Designing a minibinder against a Gossypium disease resistance protein

The target, a disease resistance protein from Gossypium (possibly a single domain of it), poses a problem of mixed chemistry. The site combines an exposed strand edge, which offers backbone hydrogen bonds, with a greasy helical patch and a cluster of opposite charges. The binding described here is predicted by computation, as are the structures, and nothing comes from an assay.

Target sequence: MSWLILAPNLRDLVISWCPEMEEILSEEKLGEVADVIGISYPKPFLKLETLYLSCLPKLKSIYWDALPFPCLKLIHIGGCRELKKLPLNSNSAKGNLLSIEGSKDWWARVEWKNEATRDAFLPSFKLLY

Starting binder, 63 residues: SPHIYIKDDRIIIPDPKSPRIELFFDSREEADEMKKLLKKLGELKKKEFSVSRKNGRYVLRIR

Predicted starting complex, target first:
Amino acid sequence: MSWLILAPNLRDLVISWCPEMEEILSEEKLGEVADVIGISYPKPFLKLETLYLSCLPKLKSIYWDALPFPCLKLIHIGGCRELKKLPLNSNSAKGNLLSIEGSKDWWARVEWKNEATRDAFLPSFKLLY
Amino acid sequence: SPHIYIKDDRIIIPDPKSPRIELFFDSREEADEMKKLLKKLGELKKKEFSVSRKNGRYVLRIR
Repeated sequence: MSWLILAPNLRDLVISWCPEMEEILSEEKLGEVADVIGISYPKPFLKLETLYLSCLPKLKSIYWDALPFPCLKLIHIGGCRELKKLPLNSNSAKGNLLSIEGSKDWWARVEWKNEATRDAFLPSFKLLY
Repeated sequence: SPHIYIKDDRIIIPDPKSPRIELFFDSREEADEMKKLLKKLGELKKKEFSVSRKNGRYVLRIR
């Protein structure tokens, strides 16, 4: 879905029922989209408030690096058993009232850069039911 | 055809006609412009696109 770079004003992204999707943004494929469109691209998701991902059993990556997410308020992860990394560092969504919704088992599998980053986002975690 | 499966200890019954990707924008003009751009992309040419109002925003649905 590397064409998402063409939507700089995107407020909410909802993806569900894509059983073959392994990544949302690909560094390799972003080069291909930029070449076809002839546009250099900014960082994605600069205005995004909601990232809602549901029933994506093969999804392994949202973005290959951390993103600033200056407007992000909600991350919902449901049925994404292979998703172990979030594109977050300690500066992501800074100052936001962020909620991260997911299962307890999924949250336990998330791989953080360090314990300080995990501790920064732990208060944002909301158990999904 | 939809298939039944379990996600996070819940039984899920998918609707095969439900949109798989929804992009929300503040204005209809933004959603319509995105729809035009996506129709030019080869892998998306055969997809169905719709724009409607939802939750105070405009949603571009891709099926």

In the starting model, the binder's first strand pairs with the target's edge between Arg11 and Ser16. Its first helix covers target Trp3, Leu6 and Ala7, while binder Asp26 and Arg57 meet the charged cluster of Arg11, Asp12 and Glu49. Each mutant is built on and compared with the baseline, the best design so far.

1. Applied to this binder, L38K is predicted to be strongly detrimental to binding. Lysine still lies against target Trp3 from the first helix, as leucine does, but binder Ile21 and Leu44 lose that ring. A charge is probably a poor fit in this hydrophobic cluster.

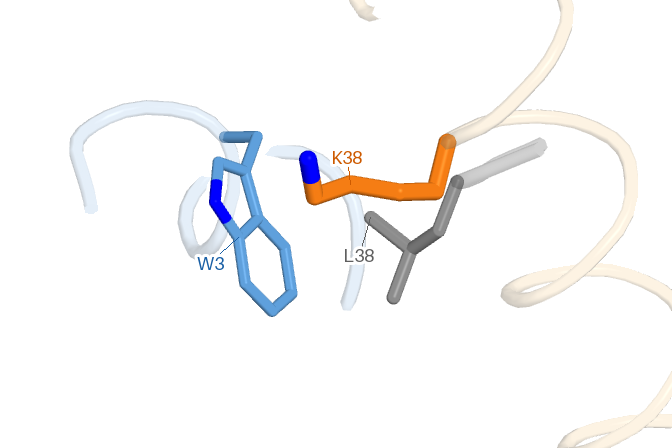
L38K beside target Trp3, with the old side chain gray, the new one orange and target residues blue. Only one of the repeated predictions is pictured each time, with dashes for its possible hydrogen bonds; the text goes by what most predictions agree on, which may be fewer bonds.

2. In this binder, F24P/F25M/E30M sharply reduces predicted binding. No reliable bound arrangement emerges. In the baseline, Phe24 pairs its backbone with target Arg11 and Asp12, Phe25 covers Ala7, Asn9 and Leu10, and Glu30 hydrogen-bonds to Asn9. Proline lacks the amide hydrogen used in strand pairing, though its effect cannot be separated from the others.

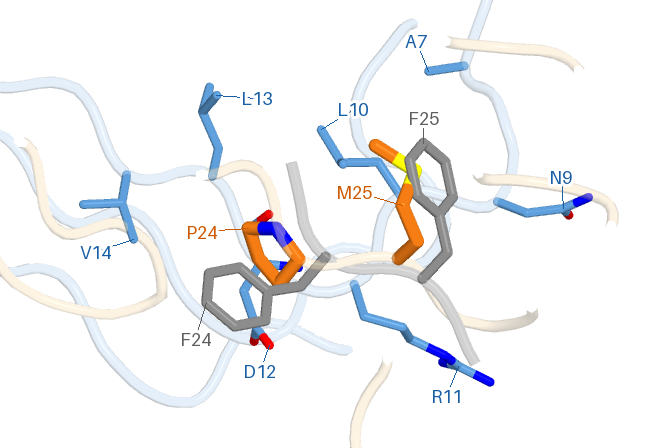
F24P and F25M, laid onto the earlier pose, with target Ala7 and Asn9 through Val14.

3. The P19L variant is thought to leave this binder less able to bind the target. Either residue, in the loop before the first strand, only grazes target Ser16, so the contacts do not explain the loss. Proline may help hold the loop's shape.

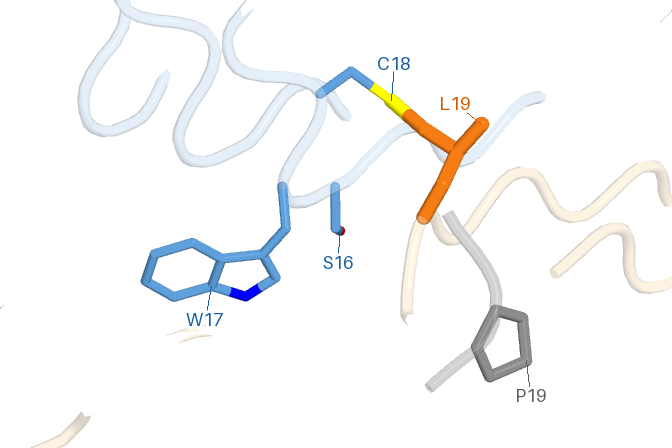
P19L near target Ser16, Trp17 and Cys18, with the old binder laid onto the new pose.

4. R10V/F25Y/M34V is predicted to be highly detrimental. Helix residue Met34 spans target Trp3, Leu6 and Ala7, whereas the shorter valine reaches only Ala7. Tyr25 keeps target Asn9 and Leu10 but loses Ala7, and Val10 merely brushes the target's C-terminus. Thinner coverage of the helical patch is a plausible cause, without singling out one mutation.

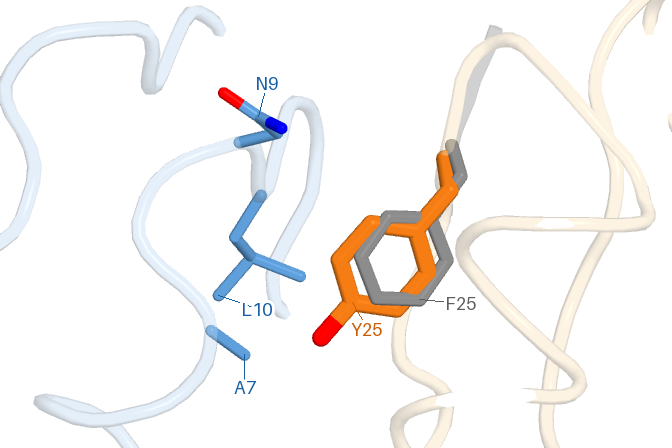
F25Y with target Ala7, Asn9 and Leu10.

5. In this binder, D26L reduces predicted binding. Asp26, just beyond the first strand, forms a salt bridge with target Arg11. Leucine still rests against the arginine but cannot pair with its charge, and the binder shifts. This suggests that the carboxylate matters more than simple contact.

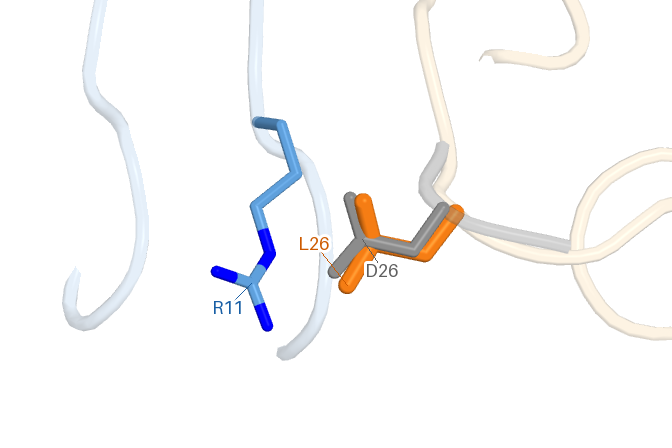
D26L beside target Arg11.

6. The D8T variant is thought to leave the binder about as able to bind as before. Neither side chain at this loop position holds a contact with the target, although the binder moves and its Leu37 meets target Leu6. The starting design remains the baseline.

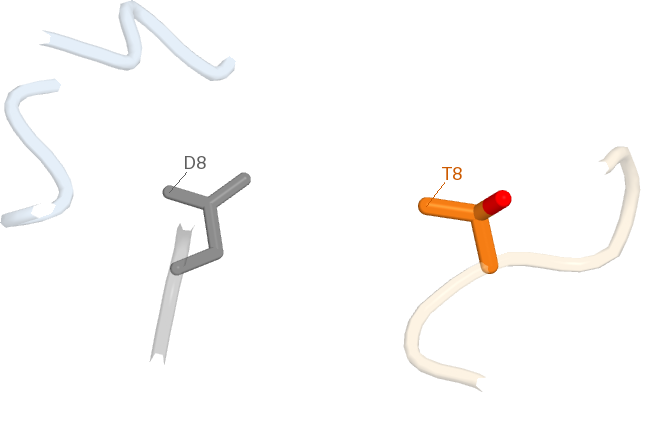
D8T, with the old binder laid onto the new pose and no target residue near enough to draw.

7. Applied to this binder, I13P/K17G/S18K is predicted to be beneficial, and it becomes the baseline. None of these loop positions touches the target consistently before or after, so the contacts offer no explanation. Proline restricts a backbone and glycine permits unusual turns, which might together suit the approach to the first strand.

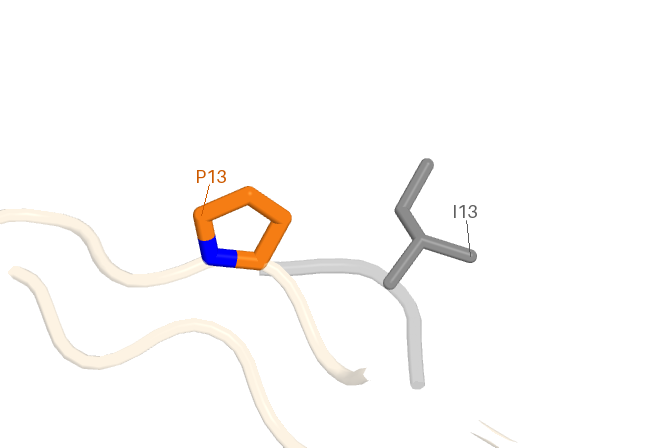
I13P, with no target residue near enough to draw.

8. In the new baseline, E22I greatly reduces predicted binding. Isoleucine keeps this strand position's backbone hydrogen bonding to target Val14 and adds packing against it, while binder Phe25 loses target Asn9. These changes do not readily account for so large a loss, but they show that extra hydrophobic contact need not help.

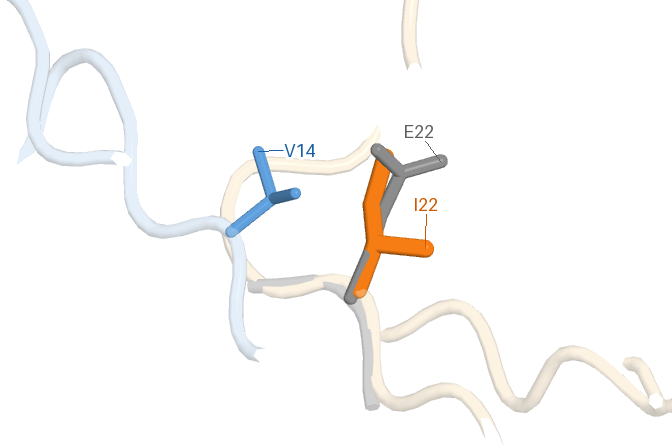
E22I beside target Val14.

9. The I21N/F24T/R57Y variant is thought to leave the binder far less able to bind. Asn21 gives up the isoleucine's contact with target Met1, and Tyr57 forfeits the salt bridges to Asp12 and Glu49. Thr24 hydrogen-bonds to target Asn9 instead of pairing with Arg11 and Asp12. Binder Glu22 also loses its pairing with Val14, so the strand appears to slip out of register.

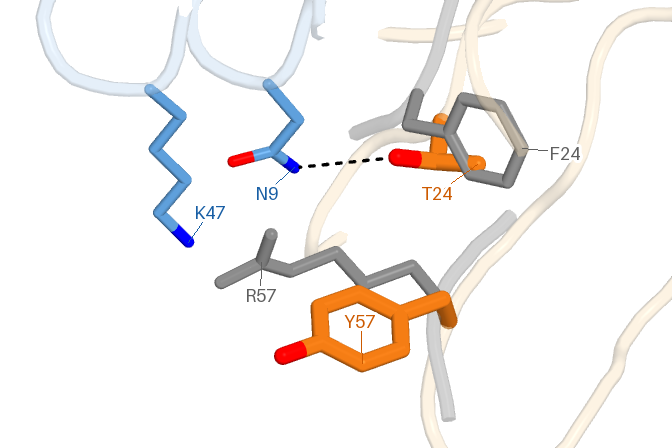
F24T and R57Y with target Asn9 and Lys47, the old binder laid onto the new pose.

10. Applied alone, R57Y is predicted to be severely detrimental. From the third strand, Arg57 forms salt bridges with target Asp12 and Glu49, despite lying against the like-charged Arg11. Tyrosine finds no lasting contact, and the binder shifts. This mutation suffices for a large loss, most likely because the acidic pair loses its partner.

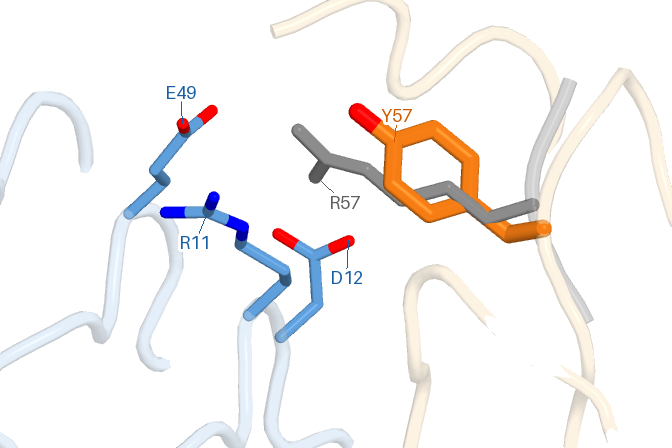
R57Y with target Arg11, Asp12 and Glu49.

11. In this binder, E22R does not appreciably alter predicted binding, and the baseline keeps Glu22. Like isoleucine, arginine retains the backbone pairing and packs against target Val14, so that packing cannot explain their different outcomes. The position may prefer a long, polar side chain of either charge.

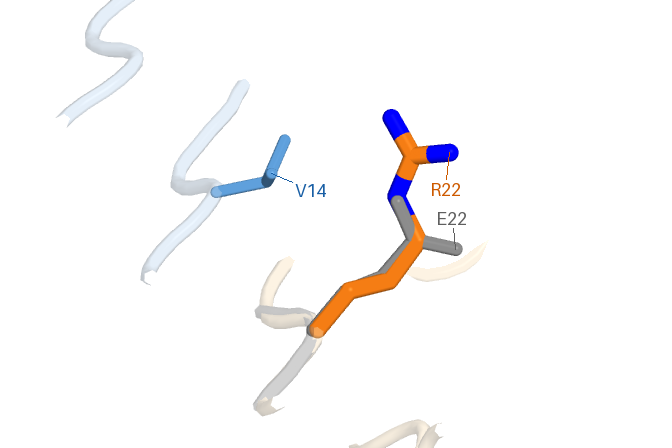
E22R beside target Val14.

12. The E22F/F25Q/E30L variant is thought to leave the binder much less able to bind. The model settles on no convincing complex. Glutamine removes the ring covering target Ala7 and Leu10, leucine cannot replace Glu30's hydrogen bond to Asn9, and position 22, opposite Val14, turns hydrophobic. Any of these could contribute.

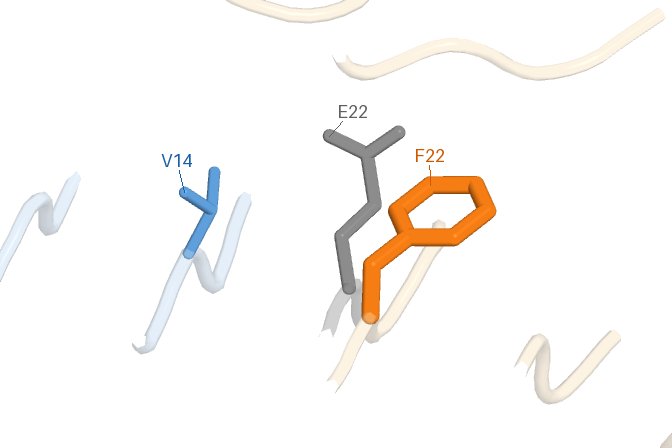
E22F beside target Val14.

13. P13I/I21V/M34F is predicted to be very detrimental. Ile13 restores the original loop residue, still without steady contact, and Val21 keeps target Met1. Phe34 adds target Leu6 to the methionine's Trp3 and Ala7, but the binder shifts and its Leu44 leaves Trp3. The rigid ring may fit poorly, or the loop may miss its proline.

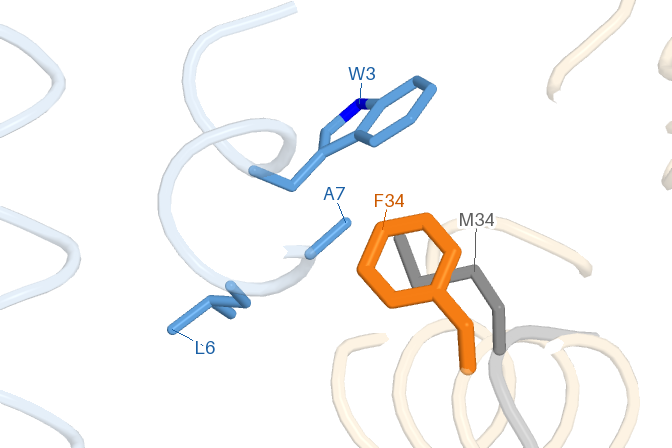
M34F with target Trp3, Leu6 and Ala7.

14. In this binder, R20T boosts predicted binding and is carried into the baseline. Threonine keeps the backbone pairing with target Ser16 at the start of the first strand but gives up the arginine's packing on Trp17 and Cys18. The binder shifts, bringing its Pro16 and Pro19 against Trp17. A short, strand-favoring side chain plausibly makes room for these rings.

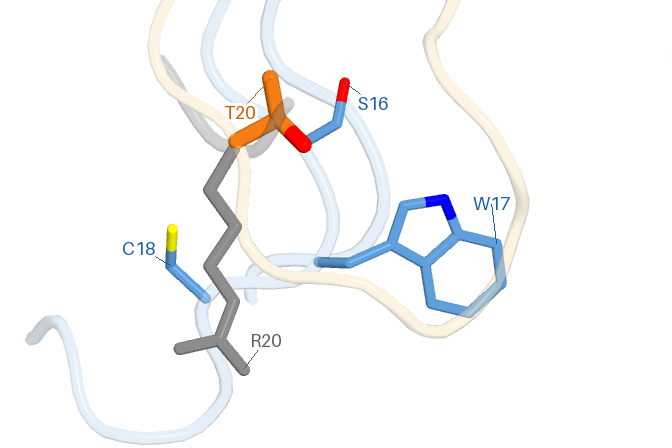
R20T with target Ser16, Trp17 and Cys18.

15. The I11V/G17F/R57N variant is thought to leave the binder far less able to bind. In the baseline, loop residue Ile11 lies against target Asp12, Val14, Thr50 and Tyr52, and valine keeps only Thr50. Phe17 packs against target Trp17, which glycine scarcely reaches. Asn57 hydrogen-bonds to target Arg11 but loses the salt bridges, echoing R57Y, although the other mutations may share responsibility.

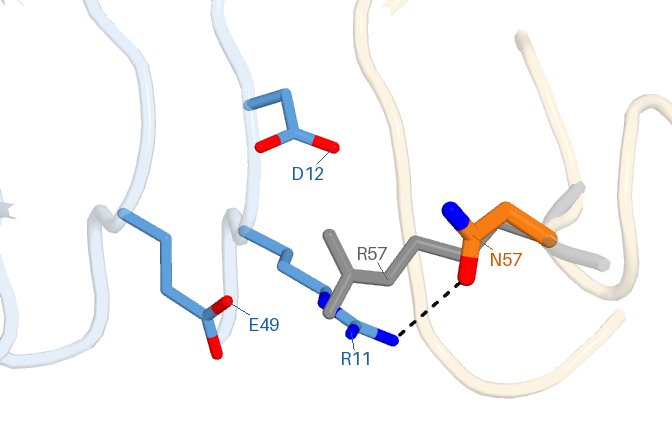
R57N with target Arg11, Asp12 and Glu49.

16. Applied to this binder, G17R/F25D/E30T is predicted to be strongly detrimental. No dependable binding arrangement is found. Arginine replaces the glycine near target Trp17, aspartate puts a charge where Phe25 covers Ala7 and Leu10, and threonine may be too short to reach Asn9 as Glu30 does. The individual effects remain unresolved.

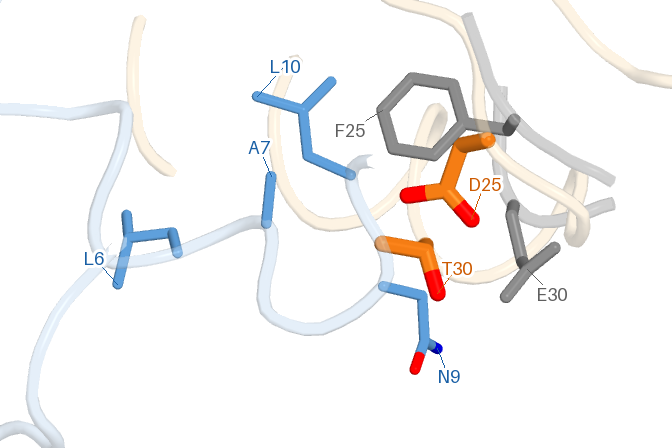
F25D and E30T with target Leu6, Ala7, Asn9 and Leu10.

The best design overall is mutant 14, which carries I13P/K17G/S18K/R20T. It is predicted to bind far better than the starting design, and its interface is modelled with confidence.

Final binder: SPHIYIKDDRIIPPDPGKPTIELFFDSREEADEMKKLLKKLGELKKKEFSVSRKNGRYVLRIR

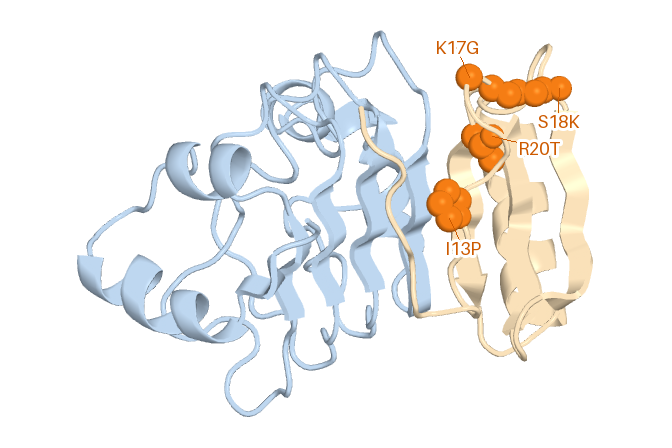
The whole final complex, with the target pale blue, the binder pale orange and side chains that differ from the start as orange spheres.

The predictions favor a binder whose positions 20, 22 and 24 pair through their backbones with target Ser16, Val14, Asp12 and Arg11. Threonine outperforms arginine at position 20, apparently letting the binder's loop prolines meet target Trp17, and position 22 accepts glutamate or arginine. The charged cluster is best served by Arg57 facing target Asp12 and Glu49, and by Asp26 facing Arg11.

Over the target's helical patch, the models favor hydrophobic side chains, with Leu23, Met34 and Leu38 around Trp3 and Phe25 over Ala7 and Leu10. Binder Phe24, Phe25, Met34, Ile11, Ile21 and Glu30 seem worth keeping, although they are changed only in combinations, and Leu23 is untested. The predictions argue against lysine at position 38, isoleucine at 22, leucine in place of Pro19, and uncharged replacements for Asp26 or Arg57.